# Designing a minibinder for CbiX

The target is the cobalamin biosynthesis protein CbiX from Sulfurovum, or possibly one domain of it. The site spans a helix face, a nearby strand and the loop between them. All structures and binding effects described here come from computation, and none has been measured.

Target sequence: MQHKALIIIAHGSRNEKSNTEVRELVQQVKALLGSDFSLVTSAFLEFAYPSLEASILACIQAGKKEIVILPYFLASGNHVTRDIPEIIEKMQKEHTEVTLELKKHLGSASGMASLLKSMV

Starting binder, 65 residues: QLVFANAAEYEGLSPDEAAKRLFEKYPGRRVAMLDEETGEIYERKINSLEAAKELYEPAERFRAQ

The predicted pose of the binder on its target:
């Protein structure tokens, strides 16, 4: 049985249309991943639900042994370099039975320059 | 203060009944629930019966403000 979950974490916005765009993108990612991840969800640091902490807790309670966190951020500001890692470190200490794996943020992806080229 | 509420404990209850039990069990707590069928995660701080009702109603679950 697949025990792997993906959380795509964004900043969040008071503009709910922005949050809806993120949620819809995450559902498209879920469809592309197929059976490799049994739970794929979005989370937000501010202004929207669910929070990163709540998403991690829900994945653990759903029996996921491996939880991958992907920051939906273009640049490595304090959220990427400090706030998200601190939440993950706290949750990892509290739940030694699972693995929380933080990925590099979206903007650091090796294909990002090619993507930008394709859009102009 | 974040706690997880098992959706199975509220199965078969009306939304009003589920909200009442959530509020009685978790007053003032941040509560997360998972919809096992959709994979969606819901969260609210249960500081009122209305907040508990918002956790259980699909249309309002994602709004933070």
């Amino acid at each position: 049985m697949q025990h792997k979950a993906l959380i795509i974490i964004a900043h969040g916005s008071r503009n709910e249309k922005s949050n809806t765009e993120v949620r819809e993108l995450v559902q498209q990612v879920k469809a592309l991943l197929g059976s490799d991840f049994s739970l794929v969800t979005s989370a937000f640091l501010e202004f929207a639900y669910p929070s990163l902490e709540a998403s991690i807790l829900a994945c653990i309670q759903a029996g996921k042994k491996e939880i991958v966190i992907l920051p939906y951020f273009l640049a490595s500001g304090n959220h990427v370099t400090r706030d998200i890692p601190e939440i993950i470190e706290k949750m990892q200490k509290e739940h030694t039975e699972v693995t929380l794996e933080l990925k590099k943020h979206l903007g650091s992806a090796s294909g990002m320059a090619s993507l930008l080229k394709s859009m102009v | 203060q974040l706690v997880f509420a098992n959706a199975a404990e509220y199965e078969g209850l009306s939304p009003d009944e589920a909200a009442k039990r959530l509020f009685e069990k978790y007053p003032g707590r941040r509560v997360a629930m998972l919809d096992e069928e959709t994979g969606e995660i819901y969260e609210r701080k249960i500081n009122s019966l209305e907040a508990a009702k918002e956790l259980y109603e699909p249309a309002e679950r994602f709004r933070a403000q």

Initially, binder Leu2 and Phe4 lie against the target helix carrying Ala54, Leu57 and Ala58. The binder's second strand presents Ile41, Glu43 and Arg44 around target Tyr49, Pro50 and Ser51, while binder Arg30 forms a salt bridge with target Glu53.

Each candidate mutates the baseline, meaning the best binder so far, and is compared with it.

## 1. Leu34Met + Ile41Leu

Does Leu34Met + Ile41Leu leave predicted binding increased, decreased or unchanged? Greatly decreased, so the baseline stays.

Binder Leu34 grazes target Ala58 and Ala62, while binder Ile41 sits against target Thr41, Pro50, Ser55 and Ala58. The mutant has no reliably modelled placement. Both replacements remain hydrophobic, suggesting that shape matters on these strands, but either could be responsible.

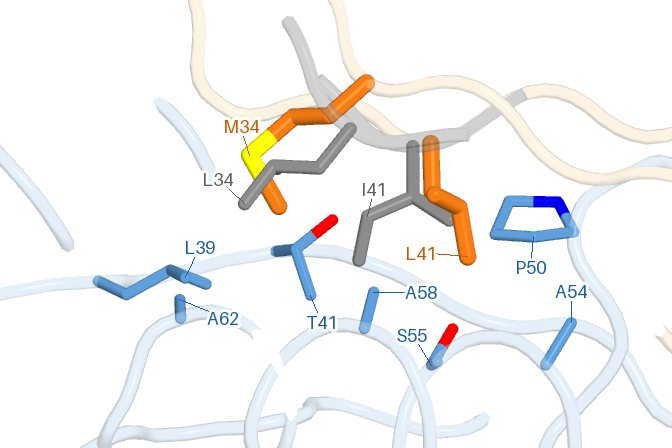
Leu34Met + Ile41Leu, with old side chains in gray, new ones in orange, and target residues including Thr41, Pro50, Ala58 and Ala62 in blue. Each close-up shows one of several predicted models, with close polar atoms joined by dashes; only those that persist from model to model count as bonds in the text.

## 2. Ile41Val + Phe62Tyr

Is predicted binding preserved in the Ile41Val + Phe62Tyr variant? Yes, essentially preserved, and the baseline is retained.

Valine keeps isoleucine's branching near the backbone and reaches the same target residues. Binder loop position 62 makes no lasting target contact with either ring. Binder Arg30 loses its salt bridge to target Glu53, apparently at little net cost.

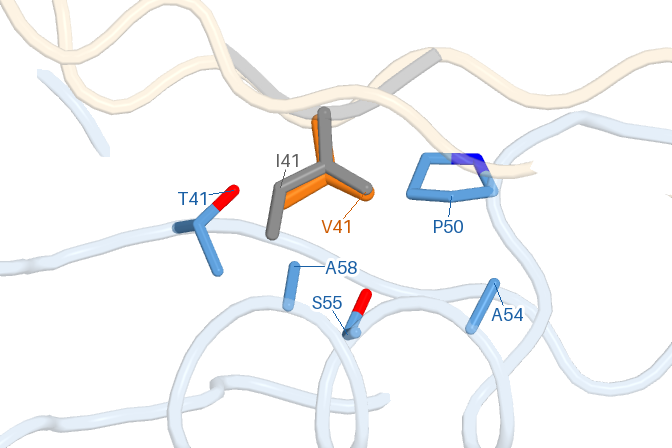
Ile41Val beside target Thr41, Pro50, Ser55 and Ala58.

## 3. Gly39Asp

Suppose someone swaps in Gly39Asp: would that be an upgrade for binding? Yes, a predicted upgrade, and it becomes the baseline.

Glycine, on the binder's second strand, only brushes target Leu39 and Thr41. Aspartate rests against target Lys30 and Leu39, forms a salt bridge with that lysine and hydrogen bonds to the backbone of target Val40. Its own backbone bonds to target Thr41. These polar links plausibly fasten a previously loose part of the interface.

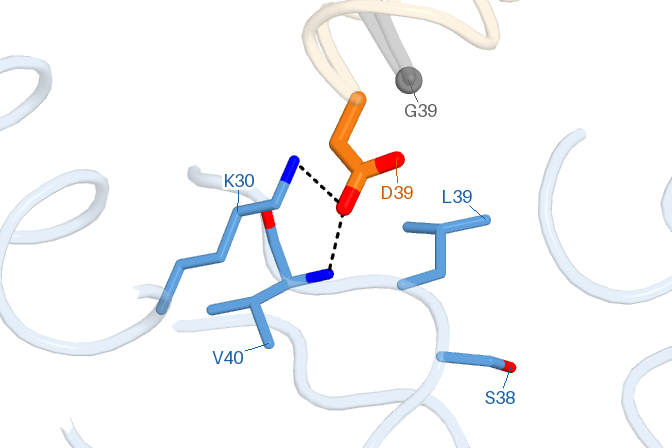
Gly39Asp beside target Lys30, Ser38, Leu39 and Val40.

## 4. Phe4Tyr

Does Phe4Tyr raise modelled binding, lower it or leave it unchanged? It is about unchanged, so the mutation is not kept.

From this binder loop, either ring lies across target Leu57, Ala58 and Gln61. The added hydroxyl finds no evident bonding partner, which may explain the similar result.

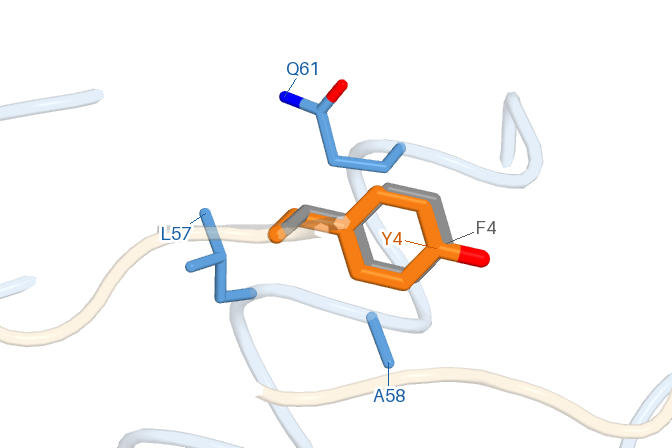
Phe4Tyr near target Leu57, Ala58 and Gln61.

## 5. Leu34Asn

Is computed binding preserved with Leu34Asn? No, it is sharply reduced, and leucine stays.

In this baseline, Leu34 on the binder's first strand touches target Leu39. With asparagine, no dependable bound arrangement emerges. Asparagine is similar in size but polar, so the likely problem is an amide in a place that needs hydrophobic packing, either against the target or within the binder.

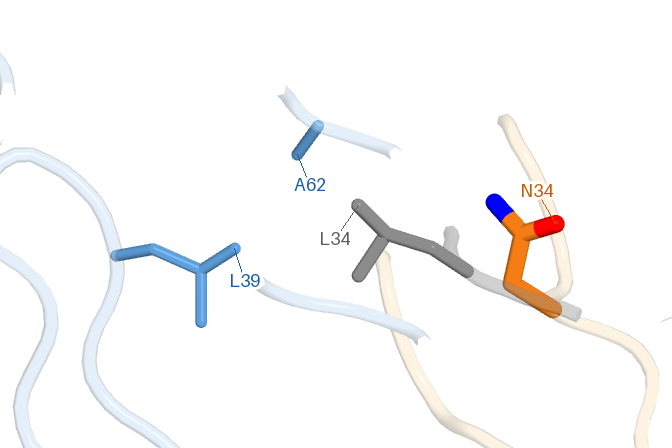
Leu34Asn near target Leu39 and Ala62.

## 6. Ala32Val + Ile41Val

Would swapping in Ala32Val + Ile41Val be an upgrade? Yes, predicted binding improves, and both mutations enter the baseline.

On the binder's first strand, Ala32 hardly reaches target Ala54, whereas valine settles against it. Binder Val41 retains the partners of isoleucine. Filling a small gap at position 32 is a reasonable explanation, especially given candidate 2, but Ala32Val is not tested alone and the pair may act together.

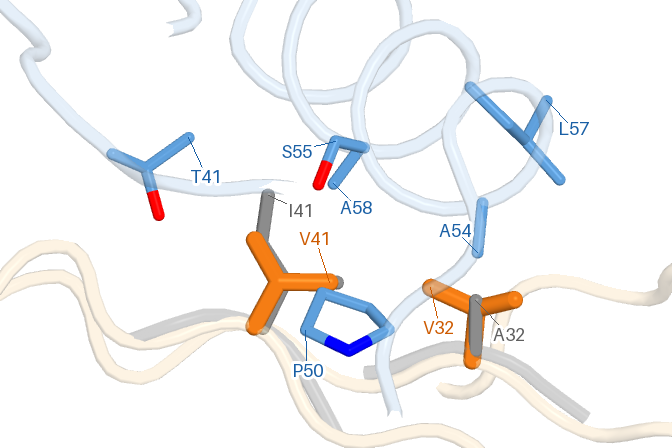
Ala32Val + Ile41Val among target Thr41, Pro50, Ala54, Ser55 and Ala58.

## 7. Phe4Met + Leu34Ala

With Phe4Met + Leu34Ala, is expected binding increased, decreased or unchanged? Heavily decreased, and neither mutation is kept.

Binder Phe4 covers target Leu57, Ala58 and Gln61, while binder Leu34 skims target Leu39, Ala58 and Ala62. The mutant cannot be placed with confidence. Losing a ring and shortening leucine probably removes hydrophobic support, although the effects cannot be separated.

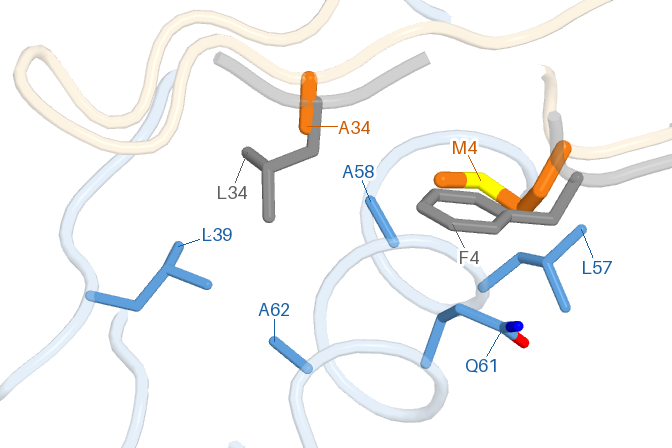
Phe4Met + Leu34Ala near target Leu39, Leu57, Ala58, Gln61 and Ala62.

## 8. Phe4Ile + Arg44Lys

Does the Phe4Ile + Arg44Lys variant preserve predicted binding? No, it is reduced, so the baseline stands.

Isoleucine keeps target Leu57 and Gln61 but misses Ala58, and lysine gives up arginine's contact with target Tyr49. Binder Arg30 now meets that tyrosine, while binder Val41 loses target Ser55. Thinner coverage of the helix may contribute, but neither mutation can be singled out.

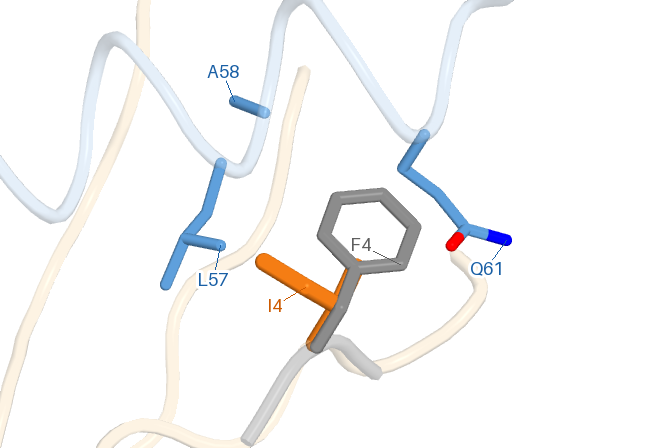
Phe4Ile beside target Leu57, Ala58 and Gln61.

## 9. Lys20Arg + Pro58Arg

Suppose the binder takes Lys20Arg + Pro58Arg: is that an upgrade? No, more of a wash for predicted binding, and the pair is dropped.

Position 20 in the binder's first helix and position 58 in a loop have no consistent target partners before or after. Binder Arg44 loses contact with target Tyr49, suggesting that this contact is dispensable.

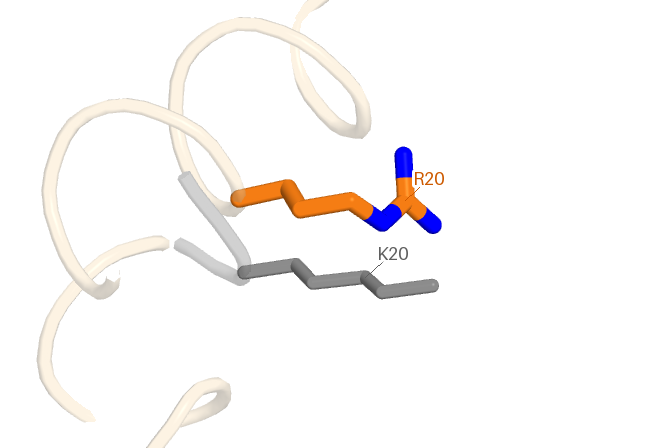
Lys20Arg, with no target residue close enough to draw.

## 10. Phe4Lys + Thr38Asp

Is modelled binding increased, decreased or unchanged by Phe4Lys + Thr38Asp? Strongly decreased, so both are set aside.

Lysine retains target Gln61 but loses Leu57 and Ala58, a nonpolar patch that probably suits a charged side chain poorly. Binder Thr38, in a loop, hydrogen bonds through its backbone to target Gln27, whereas aspartate merely grazes target Gln27 and Lys30. Binder Val41 also loses target Ser55. Both mutations may contribute.

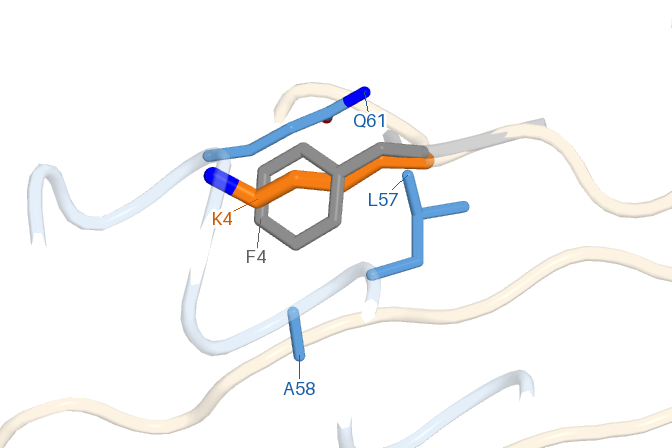
Phe4Lys near target Leu57, Ala58 and Gln61.

## 11. Thr38Asn

Is expected binding preserved with Thr38Asn? Yes, essentially preserved, though the baseline keeps threonine.

Asparagine also loses the backbone bond to target Gln27, making only glancing contact with it and target Lys30. Losing that bond therefore seems insufficient to explain candidate 10, although aspartate's charge could still matter there.

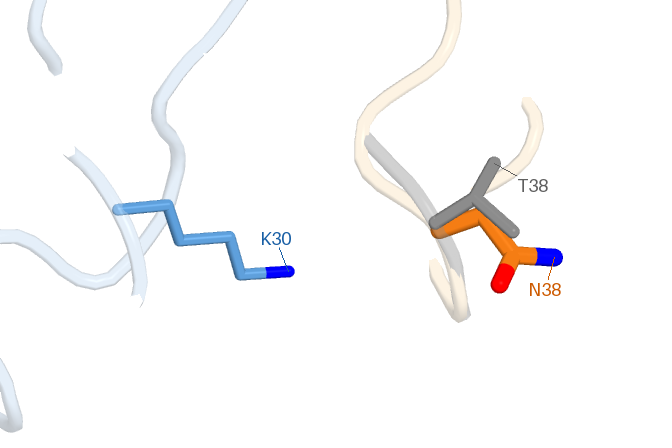
Thr38Asn near target Lys30.

## 12. Val32Trp

Would Val32Trp be an upgrade for binding? No, a predicted downgrade, and valine remains.

Valine touches target Ala54, while tryptophan extends to Leu57, Ala58 and Gln61 as well. Meanwhile, binder Phe4 loses target Ala58. The bulky indole seems to compete with its neighbor for the same surface, so wider contact need not mean a better fit.

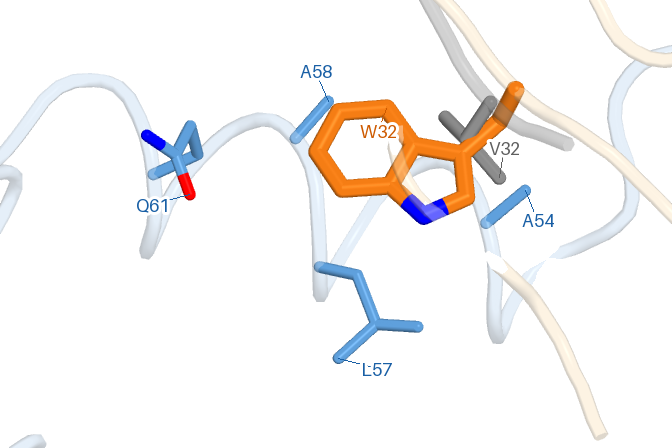
Val32Trp beside target Ala54, Leu57, Ala58 and Gln61.

## 13. Phe4Tyr + Glu37Lys

Does Phe4Tyr + Glu37Lys leave computed binding increased, decreased or unchanged? Increased, and both mutations join the baseline.

Tyrosine keeps the ring's contacts with target Leu57, Ala58 and Gln61. Binder loop position 37 only brushes target Lys30 with either charge. Elsewhere, binder Arg30 replaces Arg44 against target Tyr49, and binder Glu40 loses a hydrogen bond to target Gln27.

These contacts do not explain the gain. Phe4Tyr alone is neutral in candidate 4, but that baseline differs, so the credit stays with the pair.

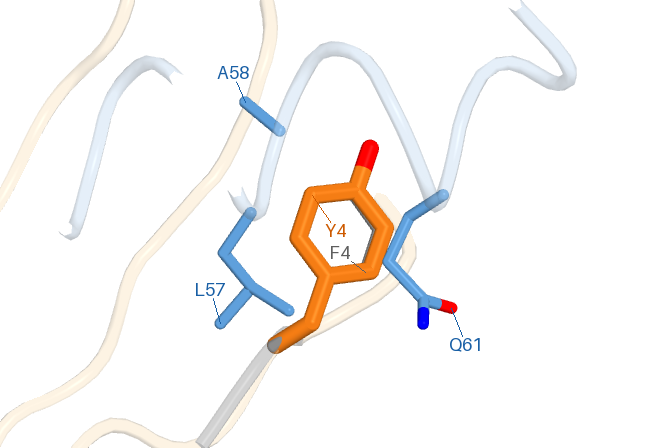
Phe4Tyr beside target Leu57, Ala58 and Gln61.

## 14. Tyr56Phe + Phe62Tyr

Is predicted binding preserved in the Tyr56Phe + Phe62Tyr variant? Yes, it is much the same, and the baseline holds.

Binder loop position 56 engages the target in neither form. Position 62 trades a faint contact with target Glu16 for packing against target Arg23, apparently a peripheral change of little value.

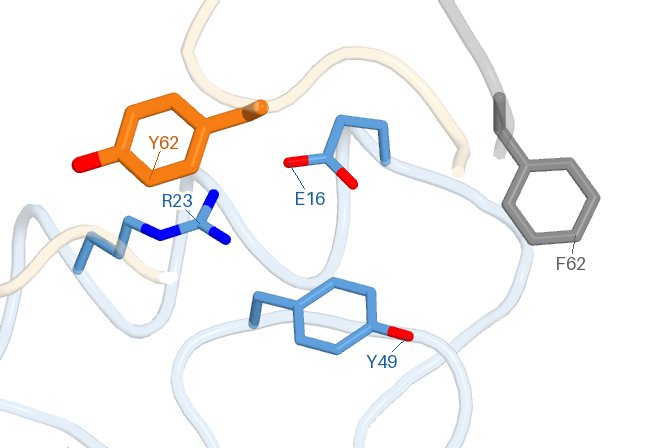
Phe62Tyr near target Glu16, Arg23 and Tyr49, with the old binder overlaid on the new pose.

## 15. Tyr42Gln

Suppose someone introduces Tyr42Gln: would binding benefit? No, the prediction is a wash, so tyrosine stays.

Neither residue makes sustained target contact, despite lying between binder Val41 and Glu43. Side chains alternate faces along a strand, so this one probably points away.

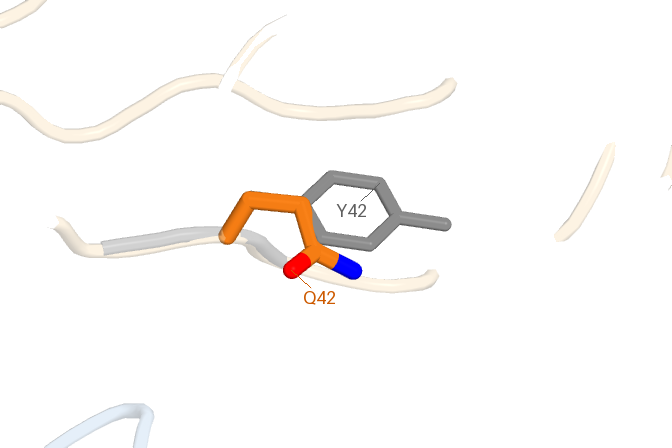
Tyr42Gln, with no target residue near enough to show.

## 16. Glu9Asp + Pro15Ala

Does modelled binding rise, fall or stay level with Glu9Asp + Pro15Ala? It stays about level, and neither is carried forward.

Binder positions 9, in a loop, and 15, in the first helix, lack stable target contacts in both versions. Binder Glu40 regains its hydrogen bond to target Gln27 without evident benefit.

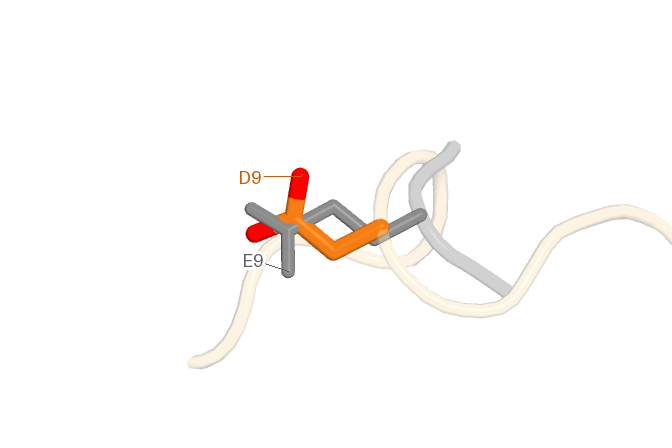
Glu9Asp, with no target residue within drawing range.

## 17. Ala52Gly

Is predicted binding preserved with Ala52Gly? No, it is reduced, and alanine is retained.

Neither residue has a regular target partner, so contacts offer no explanation. Position 52 lies in the binder's second helix, and glycine's flexibility may weaken the fold supporting the interface.

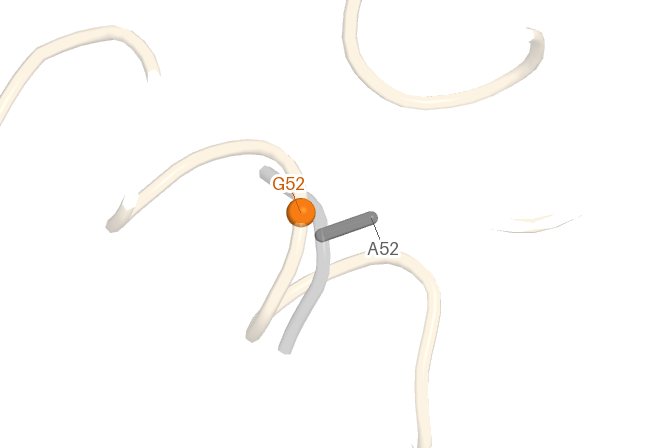
Ala52Gly, with no target residue close enough to appear.

## The resulting design

The best design is candidate 13, carrying Phe4Tyr + Ala32Val + Glu37Lys + Gly39Asp + Ile41Val. It is predicted to bind far better than the starting binder, and its interface is modelled with confidence.

Final sequence: QLVYANAAEYEGLSPDEAAKRLFEKYPGRRVVMLDEKTDEVYERKINSLEAAKELYEPAERFRAQ

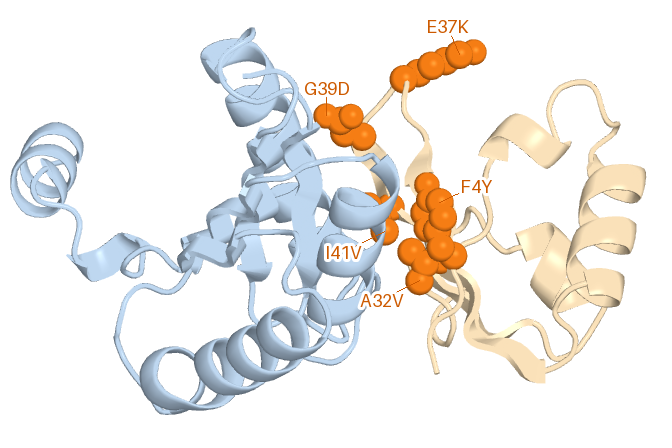
The final complex, with the target in pale blue, the binder in pale orange and side chains that differ from the start as orange spheres.

## What this target wants from a binder

Along the target helix, the predictions favor nonpolar side chains of suitable size. An aromatic ring at binder position 4 covers target Leu57, Ala58 and Gln61, with binder Leu2 alongside on target Glu53 and Ala54. Valine at binder position 32 fits against target Ala54, and valine or isoleucine at 41 meets target Thr41, Pro50, Ser55 and Ala58. Binder Leu34 is worth keeping despite its modest contacts, since every candidate replacing it fares far worse.

Beside this patch, the predictions favor polar anchors. Binder Asp39, the only mutation to improve predicted binding on its own, bonds to target Val40 and Thr41 and rests against Lys30, although its salt bridge is absent from the final model. Binder Glu43, never varied, hydrogen bonds to target Ser51 at both the start and the end.

The predictions argue against asparagine at binder position 34, tryptophan at 32 and glycine at helical position 52. They also discourage removing the ring at position 4, though that evidence comes only from paired mutations.